# Designing a nanobody against the ribosomal protease Prp

The target is the ribosomal processing cysteine protease Prp from Eubacteriales: MTTITYTEHDLVIDGHSGNPIVCTGISAISQMVANFVEERGWADVIVSDGHLEIRNVPDEHCGNALFQAMVIAFEDIAVQYPDCVKIVIE

The starting nanobody, numbered sequentially along its chain, is: QVQLVESGGGLVQPGGSLRLSCAASGFTFENYNMNWYRQVPGQGLEWVTSIFRYGLLLYADSVKGRFTVSRDNPKSTVSLQMNSLKPEDTGVYYCMAWDGDDGLEEHWGQGTQVTVSS

Backbone model:
């Protein structure tokens, strides 16, 4: 089970989905966004095995196209694979 | 062809309430993420809240607990209930729509003025 946890300023992705296709999709989306925001200084990124954090996103970027597209993609995956991916809002 | 029309702005005393509405046309409303932004005098455009097509709600820290966003897909409307208004909430409020299938295009309304003053 991969758990994707949102707050207004943070994103935490933790755990494995048990499905290699789902894991690859989550990893591709999350790594693209993480690299993008880290290079621009928009957020802090912490990576370890099976774990990704994007921290301290300012309000000015929470509503931008990149963040919105990421959230949409994760919601679509969670709807299609509910036994593999869980979204938590804190 | 896409149109977003905001309404419900006005003058209100501190501590008061307003309800903003955004009427949408020219697109399949249920596929869009809807957002509220505000232009505060002397500052840039500020994100206020988002309501995603599948129901995820996000709020800026400054409005969390005071504002409530909602959508009515059959009526193609999004609403913003604003309670406990402060002078800092004064600004022009814009409705904005992201295409859920194409997050590269954004559509903006013309805005509605909210003034919180004694």
């Amino acid at each position: 089970m991969t758990t994707i946890t949102y707050t207004e300023h943070d994103l935490v992705i933790d755990g494995h989905s048990g499905n290699p296709i789902v894991c690859t999709g989550i990893s591709a989306i999350s790594q693209m966004v993480a690299n993008f925001v880290e290079e621009r200084g928009w957020a802090d990124v912490i990576v370890s095995d099976g774990h990704l954090e994007i921290r301290n996103v300012p309000d000015e970027h929470c509503g931008n196209a990149l963040f919105q597209a990421m959230v949409i993609a994760f919601e679509d995956i969670a709807v299609q694979y509910p036994d593999c991916v869980k979204i938590v809002i804190e | 062809q896409v149109q977003l029309v905001e309404s419900g702005g006005g003058l209100v005393q501190p501590g008061g309430s307003l309800r903003l509405s955004c009427a949408a046309s020219g697109f399949t409303f249920e596929n869009y993420n809807m957002n509220w932004y505000r232009q505060v005098p002397g500052q840039g455009l500020e994100w206020v809240t988002s309501i995603f097509r599948y129901g995820l709600l996000l709020y800026a820290d400054s409005v969390k607990g005071r504002f409530t966003v909602s959508r009515d897909n059959p009526k193609s409307t999004v609403s913003l209930q604003m309670n406990s208004l402060k002078p800092e909430d004064t600004g022009v409020y814009y409705c904005m729509a992201w295409d859920g299938d194409d997050g590269l295009e954004e559509h903006w309304g013309q805005g509605t003025q909210v003034t919180v003053s004694s």

All structures and effects on binding described here are a model's predictions, not measurements.

1. What does R53Y do in CDR2? The nanobody's Arg53 forms a salt bridge with the target's Asp76. The substitution is predicted to impair binding, so the starting design remains the parent, the best design so far and the base for the next variant. The model cannot place the variant on the target with confidence. Tyrosine has no positive charge to offer Asp76, which may be the reason.

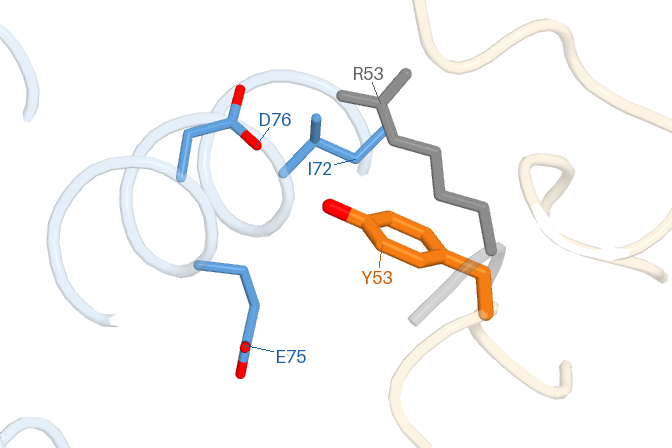
R53Y beside the target's Ile72, Glu75 and Asp76, with the old side chain in gray, the new one in orange and target residues in blue. Here and below, any dashes link polar atoms that lie close in one sampled model; some don't hold up in repeat predictions, and the text doesn't count them.

2. How do N33V and L57I fare together? Asn33, in CDR1, hydrogen-bonds to the target's Gln68 and rests against Ile72, while Leu57 in CDR2 makes no lasting contact. Predicted affinity is higher, and both substitutions carry forward. Val33 keeps only the Ile72 contact, and Ile57 stays off the target. The nanobody's Arg53 gains a salt bridge to Glu75 and a hydrogen bond to the Ile72 backbone, though Tyr54 loses its bond to Asp76. Valine plausibly suits a greasy neighbor like Ile72, but the two substitutions are not separated.

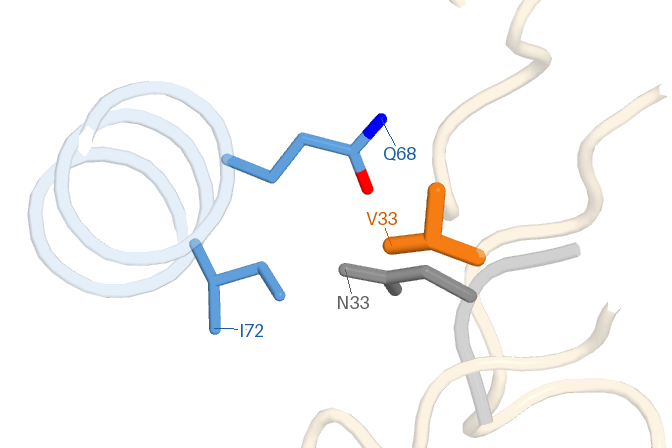
N33V with the target's Gln68 and Ile72.

3. What about V33N with F52Q? Val33 touches the target's Ile72, and Phe52 in CDR2 lies across Gln68, Val71 and Glu75 on the same helix. This variant is inferior by the score. Asn33 still meets Ile72, but Gln52 reaches only Val71, and Arg53 gives up its links to Ile72 and Glu75. Two polar side chains probably cover this partly hydrophobic surface less well, though either could be responsible.

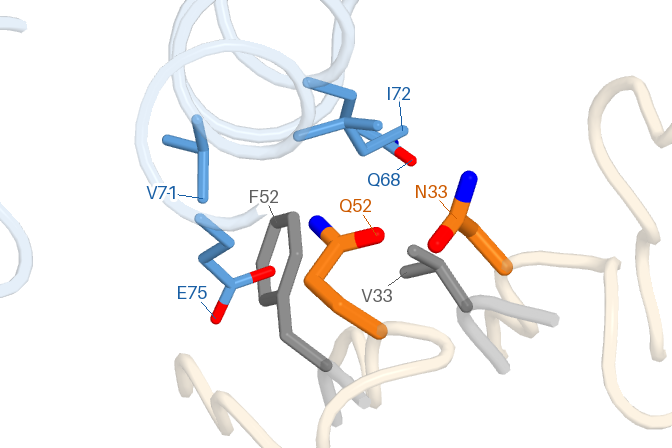
F52Q and V33N with the target's Gln68, Val71, Ile72 and Glu75.

4. What happens when F52Y is paired with R53K? In the parent, Phe52 covers the target's Gln68, Val71 and Glu75, while Arg53 engages Glu75, Asp76 and the Ile72 backbone. Predicted affinity is about the same, and the parent stays. Tyr52 keeps the ring's contacts and adds Ile72, whereas Lys53 holds only the Asp76 salt bridge. Lysine supplies the charge but has fewer hydrogen-bond donors than arginine, so a gain at one position may be masking a loss at the other.

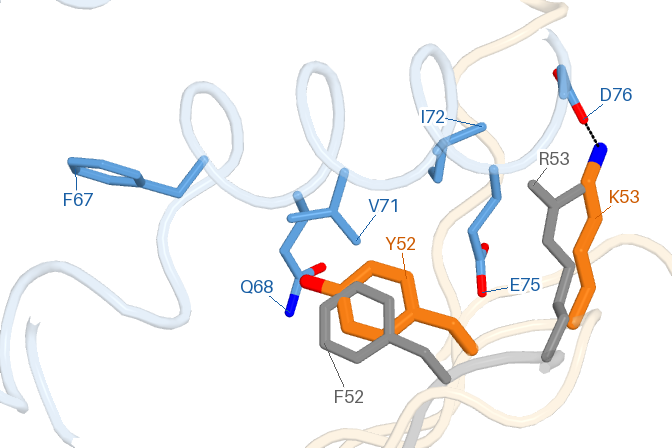
F52Y and R53K with the target's Phe67, Gln68, Val71, Ile72, Glu75 and Asp76.

5. How does CDR3 respond to W98E? Trp98 spreads over the target's Ala65, Gln68, Ala69 and Ile72. The substitution makes no real difference to predicted binding and is not kept. Glu98 touches only Gln68, which suggests that the large ring contributes less than its footprint implies.

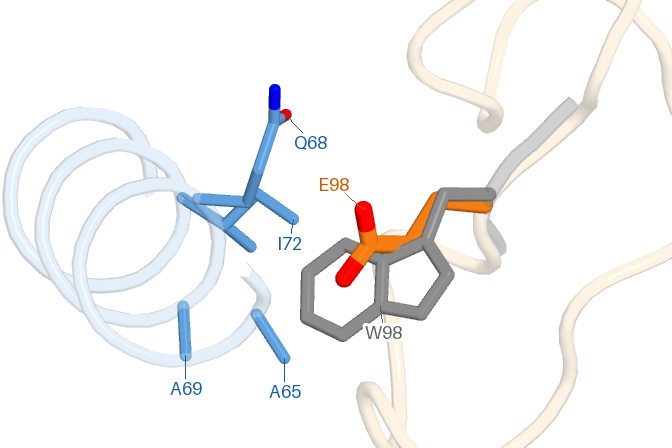
W98E with the target's Ala65, Gln68, Ala69 and Ile72.

6. What does F52Y do alone? Phe52 again starts against the target's Gln68, Val71 and Glu75. The substitution is predicted to improve binding, and this variant becomes the parent. Tyr52 touches the same three residues, so the contacts do not explain the gain. A ring with a polar tip may simply suit this mixed surface. The result also hints that R53K offset a benefit in variant 4.

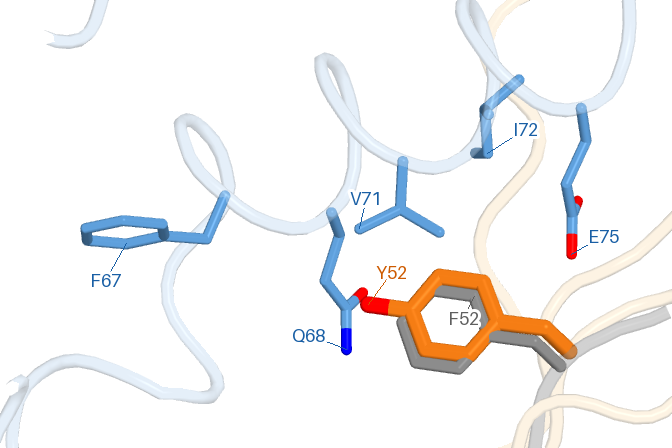
F52Y with the target's Phe67, Gln68, Val71, Ile72 and Glu75.

7. What comes of W98L and L104G, both in CDR3? Trp98 now contacts the target's Gln68, Ala69 and Ile72, and Leu104 has no steady partner. The variant is level with the parent by the score, and neither substitution is retained. Leu98 touches just Ala65, and Gly104 touches nothing consistently. Once more, tryptophan appears dispensable here.

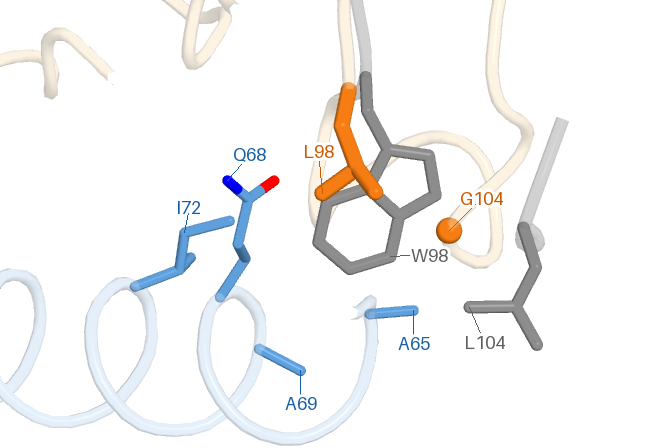
W98L and L104G with the target's Ala65, Gln68, Ala69 and Ile72.

8. How about N35S with Y52G? Asn35, in CDR1, hydrogen-bonds to the target's Gln68, which Tyr52 also covers along with Val71 and Glu75. Predicted affinity is far lower. Ser35 makes no steady contact, and Gly52 only grazes Glu75. The nanobody's Leu56 picks up Glu75 and Ile87 but leaves Tyr6, and Arg53 loses Ile72 and Glu75. Shrinking both side chains likely strips support from the center of the interface, although the blame cannot be divided.

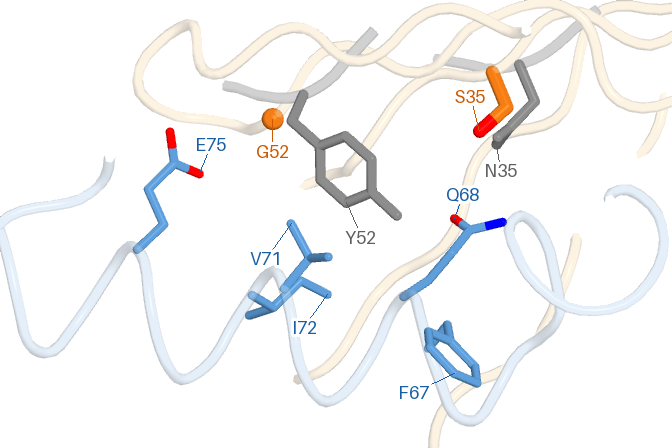
Y52G and N35S with the target's Phe67, Gln68, Val71, Ile72 and Glu75.

9. What is the effect of E30S and E105R? Neither Glu30 in CDR1 nor Glu105 in CDR3 has a stable contact with the target. Predicted binding is essentially unchanged, so the parent stands. The new residues also stay clear of the target, though the nanobody's Trp98 gains a hydrogen bond to Gln68. A more positive charge seems to do little at these positions, even against an acidic target.

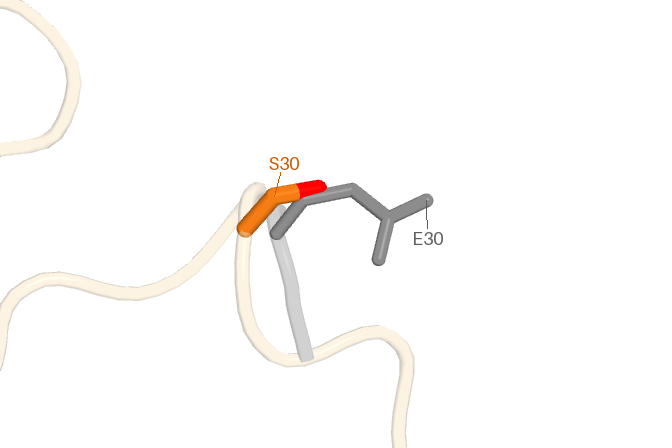
E30S, with no target residue near enough to be drawn.

10. And G103L? Gly103, in CDR3, makes no persistent contact with the target. The variant is neither superior nor inferior by the score and is set aside. Leu103 reaches the target's Ala69, while Trp98 leaves Ala69 and Ile72 and hydrogen-bonds to Gln68. The loop appears to trade contacts with no net benefit.

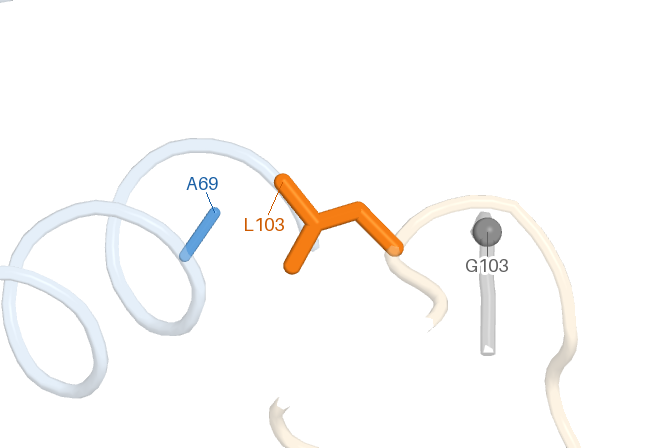
G103L with the target's Ala69, the old binder being laid onto the new pose.

11. Where does S50M lead? Ser50, in CDR2, hydrogen-bonds to the target's Gln68 in this parent. The substitution is predicted to impair binding. Met50 leans on Gln68 without that bond, and new contacts from the nanobody's Leu56 and Leu58 do not compensate. A small polar side chain probably fits beside the glutamine better than a long hydrophobic one.

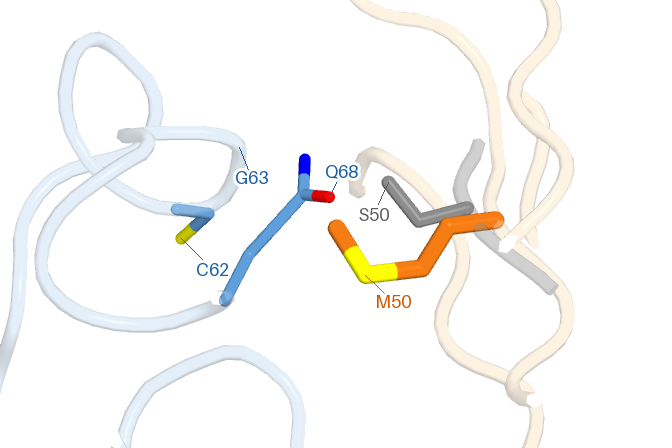
S50M with the target's Cys62, Gly63 and Gln68.

12. What follows from L56N and G100A? Leu56, in CDR2, sits against the target's strand residues Tyr6 and Ile89, and Gly100 in CDR3 just brushes Ile72. Predicted affinity holds roughly steady, and the parent is unchanged. Asn56 keeps Ile89 and hydrogen-bonds to Glu75, the neighboring Leu58 takes up Tyr6, and Ala100 remains marginal. The framework's Asp61 loses its bonds to the target's His9 and Asp59. Position 56 seems able to accept a polar residue.

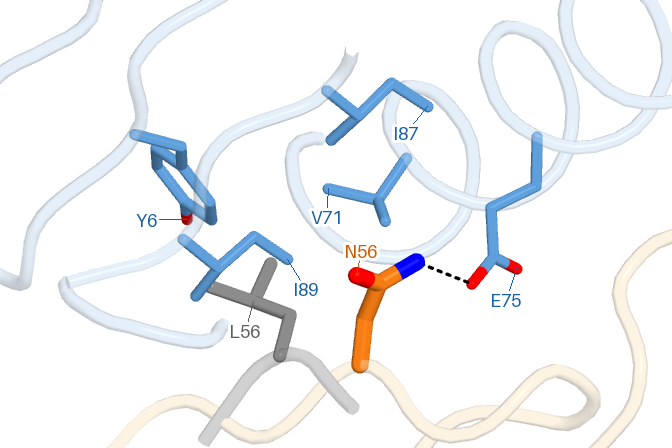
L56N with the target's Tyr6, Val71, Glu75, Ile87 and Ile89.

13. How does the interface take N35F with Y52D? Asn35 bonds to the target's Gln68, and Tyr52 covers Gln68, Val71 and Glu75. The variant is far inferior by the score. No reliable docked arrangement emerges, so any explanation is tentative. Phenylalanine adds bulk and cannot make the asparagine's hydrogen bond, while aspartate removes the ring and may be repelled by Glu75.

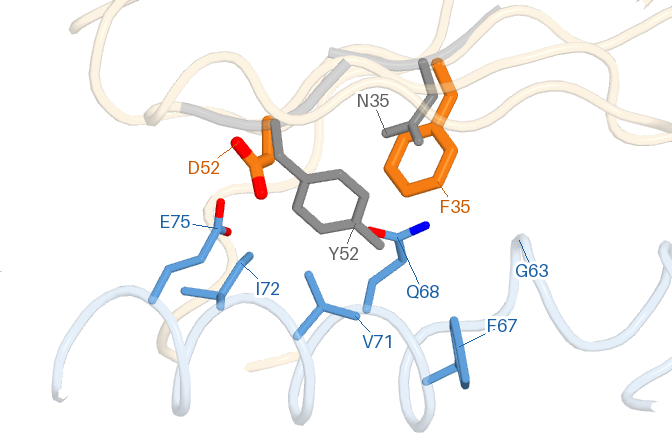
Y52D and N35F with the target's Gly63, Phe67, Gln68, Val71, Ile72 and Glu75.

14. What do Y52N and Y59P do? Tyr52 lies on the target's Gln68, Val71 and Glu75, while the nanobody's Tyr59 only skims the target's Asp59. Together they are predicted to impair binding severely. Again the model is unsure how the two proteins meet. Losing the ring at 52 is one plausible cause, but proline could also distort the strand leading out of CDR2.

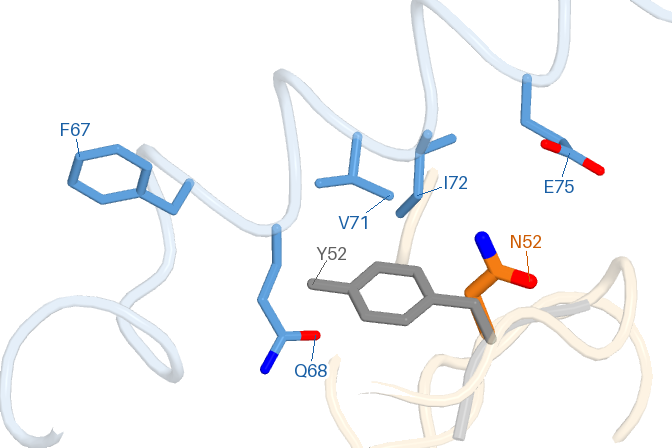
Y52N with the target's Phe67, Gln68, Val71, Ile72 and Glu75.

15. What does N35Y do by itself? Asn35's contact is its hydrogen bond to the target's Gln68. Predicted affinity is much lower. Tyr35 still bonds to Gln68 and also presses against it, while the nanobody's Ser50 loses its own bond to that residue. The ring probably crowds a tight polar site, where having a hydrogen bond is not enough.

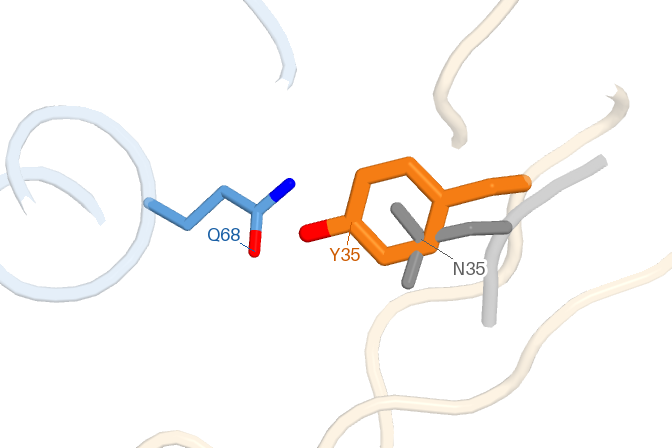
N35Y with the target's Gln68.

16. How do L56T and W98L combine? Leu56 contacts the target's Tyr6 and Ile89, and Trp98 contacts Gln68, Ala69 and Ile72. This variant is superior by the score and becomes the parent. The nanobody shifts on the target, and Leu98 touches only Gln68. Thr56 keeps Ile89 and hydrogen-bonds to Glu75 through both side chain and backbone, joined by the backbones of Tyr54 and Gly55. Ser50 loses its Gln68 bond, and Arg53 keeps only Asp76. The cluster of bonds around Glu75 may explain the gain, though neither substitution is tried alone.

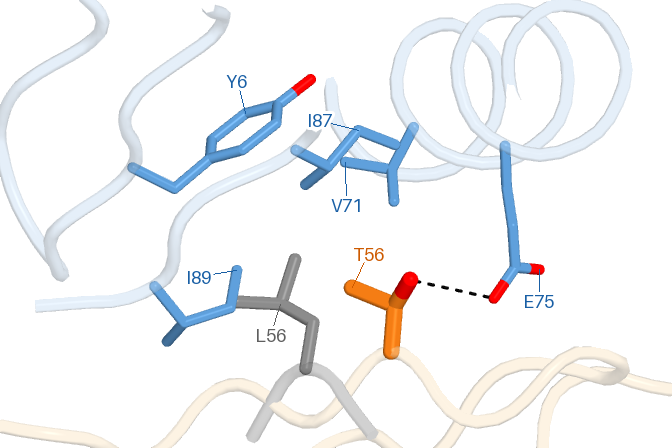
L56T with the target's Tyr6, Val71, Glu75, Ile87 and Ile89.

17. What results from N35H with R53N? Asn35 bonds to the target's Gln68, and Arg53 pairs with Asp76. Predicted affinity is far lower than the parent's. His35 keeps a bond to Gln68 and also touches Gly63, while Asn53 loses the salt bridge and hardly reaches Glu75. The nanobody's Trp47 comes off Gly63, and Thr56 off Ile89. Extra bulk at 35 and lost charge at 53 both echo earlier losses, so either or both may be at work.

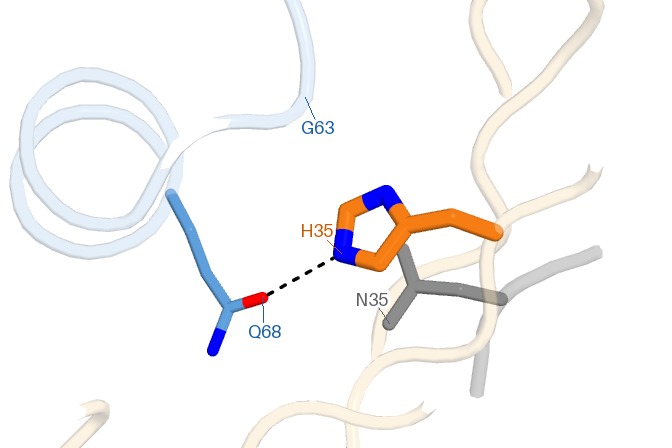
N35H with the target's Gly63 and Gln68.

The best design overall is variant 16, which carries N33V, F52Y, L56T, L57I and W98L. It has a confidently modelled interface and is predicted to bind far better than the start.

Its sequence is: QVQLVESGGGLVQPGGSLRLSCAASGFTFENYVMNWYRQVPGQGLEWVTSIYRYGTILYADSVKGRFTVSRDNPKSTVSLQMNSLKPEDTGVYYCMALDGDDGLEEHWGQGTQVTVSS

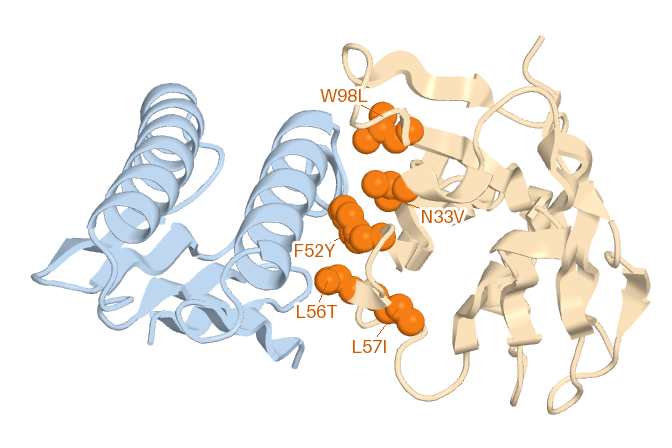
The final complex, with the target in pale blue, the nanobody in pale orange and side chains that differ from the start as orange spheres.

The predictions favor a binder that grips the target's helix from Gln68 to Asp76, mainly through CDR2. They favor an aromatic ring at nanobody position 52, preferably tyrosine, over Gln68, Val71 and Ile72, and a positive charge at 53, preferably arginine, facing Asp76. The target's Gln68 is best met by compact polar residues, Asn35 and Ser50. Val33 against Ile72 and Thr56 between Glu75 and Ile89 belong to favored pairs of substitutions, with the backbone of residues 54 to 56 gathered around Glu75.

Around this core, the nanobody's Leu58 covers the target's Tyr6 and Ile89, and the framework's Tyr37 and Trp47 meet the loop at Gly63. CDR3 appears tolerant, with no need for tryptophan at 98. The predictions argue against rings at 35, a long hydrophobic side chain at 50, nonaromatic residues at 52 and a neutral residue at 53.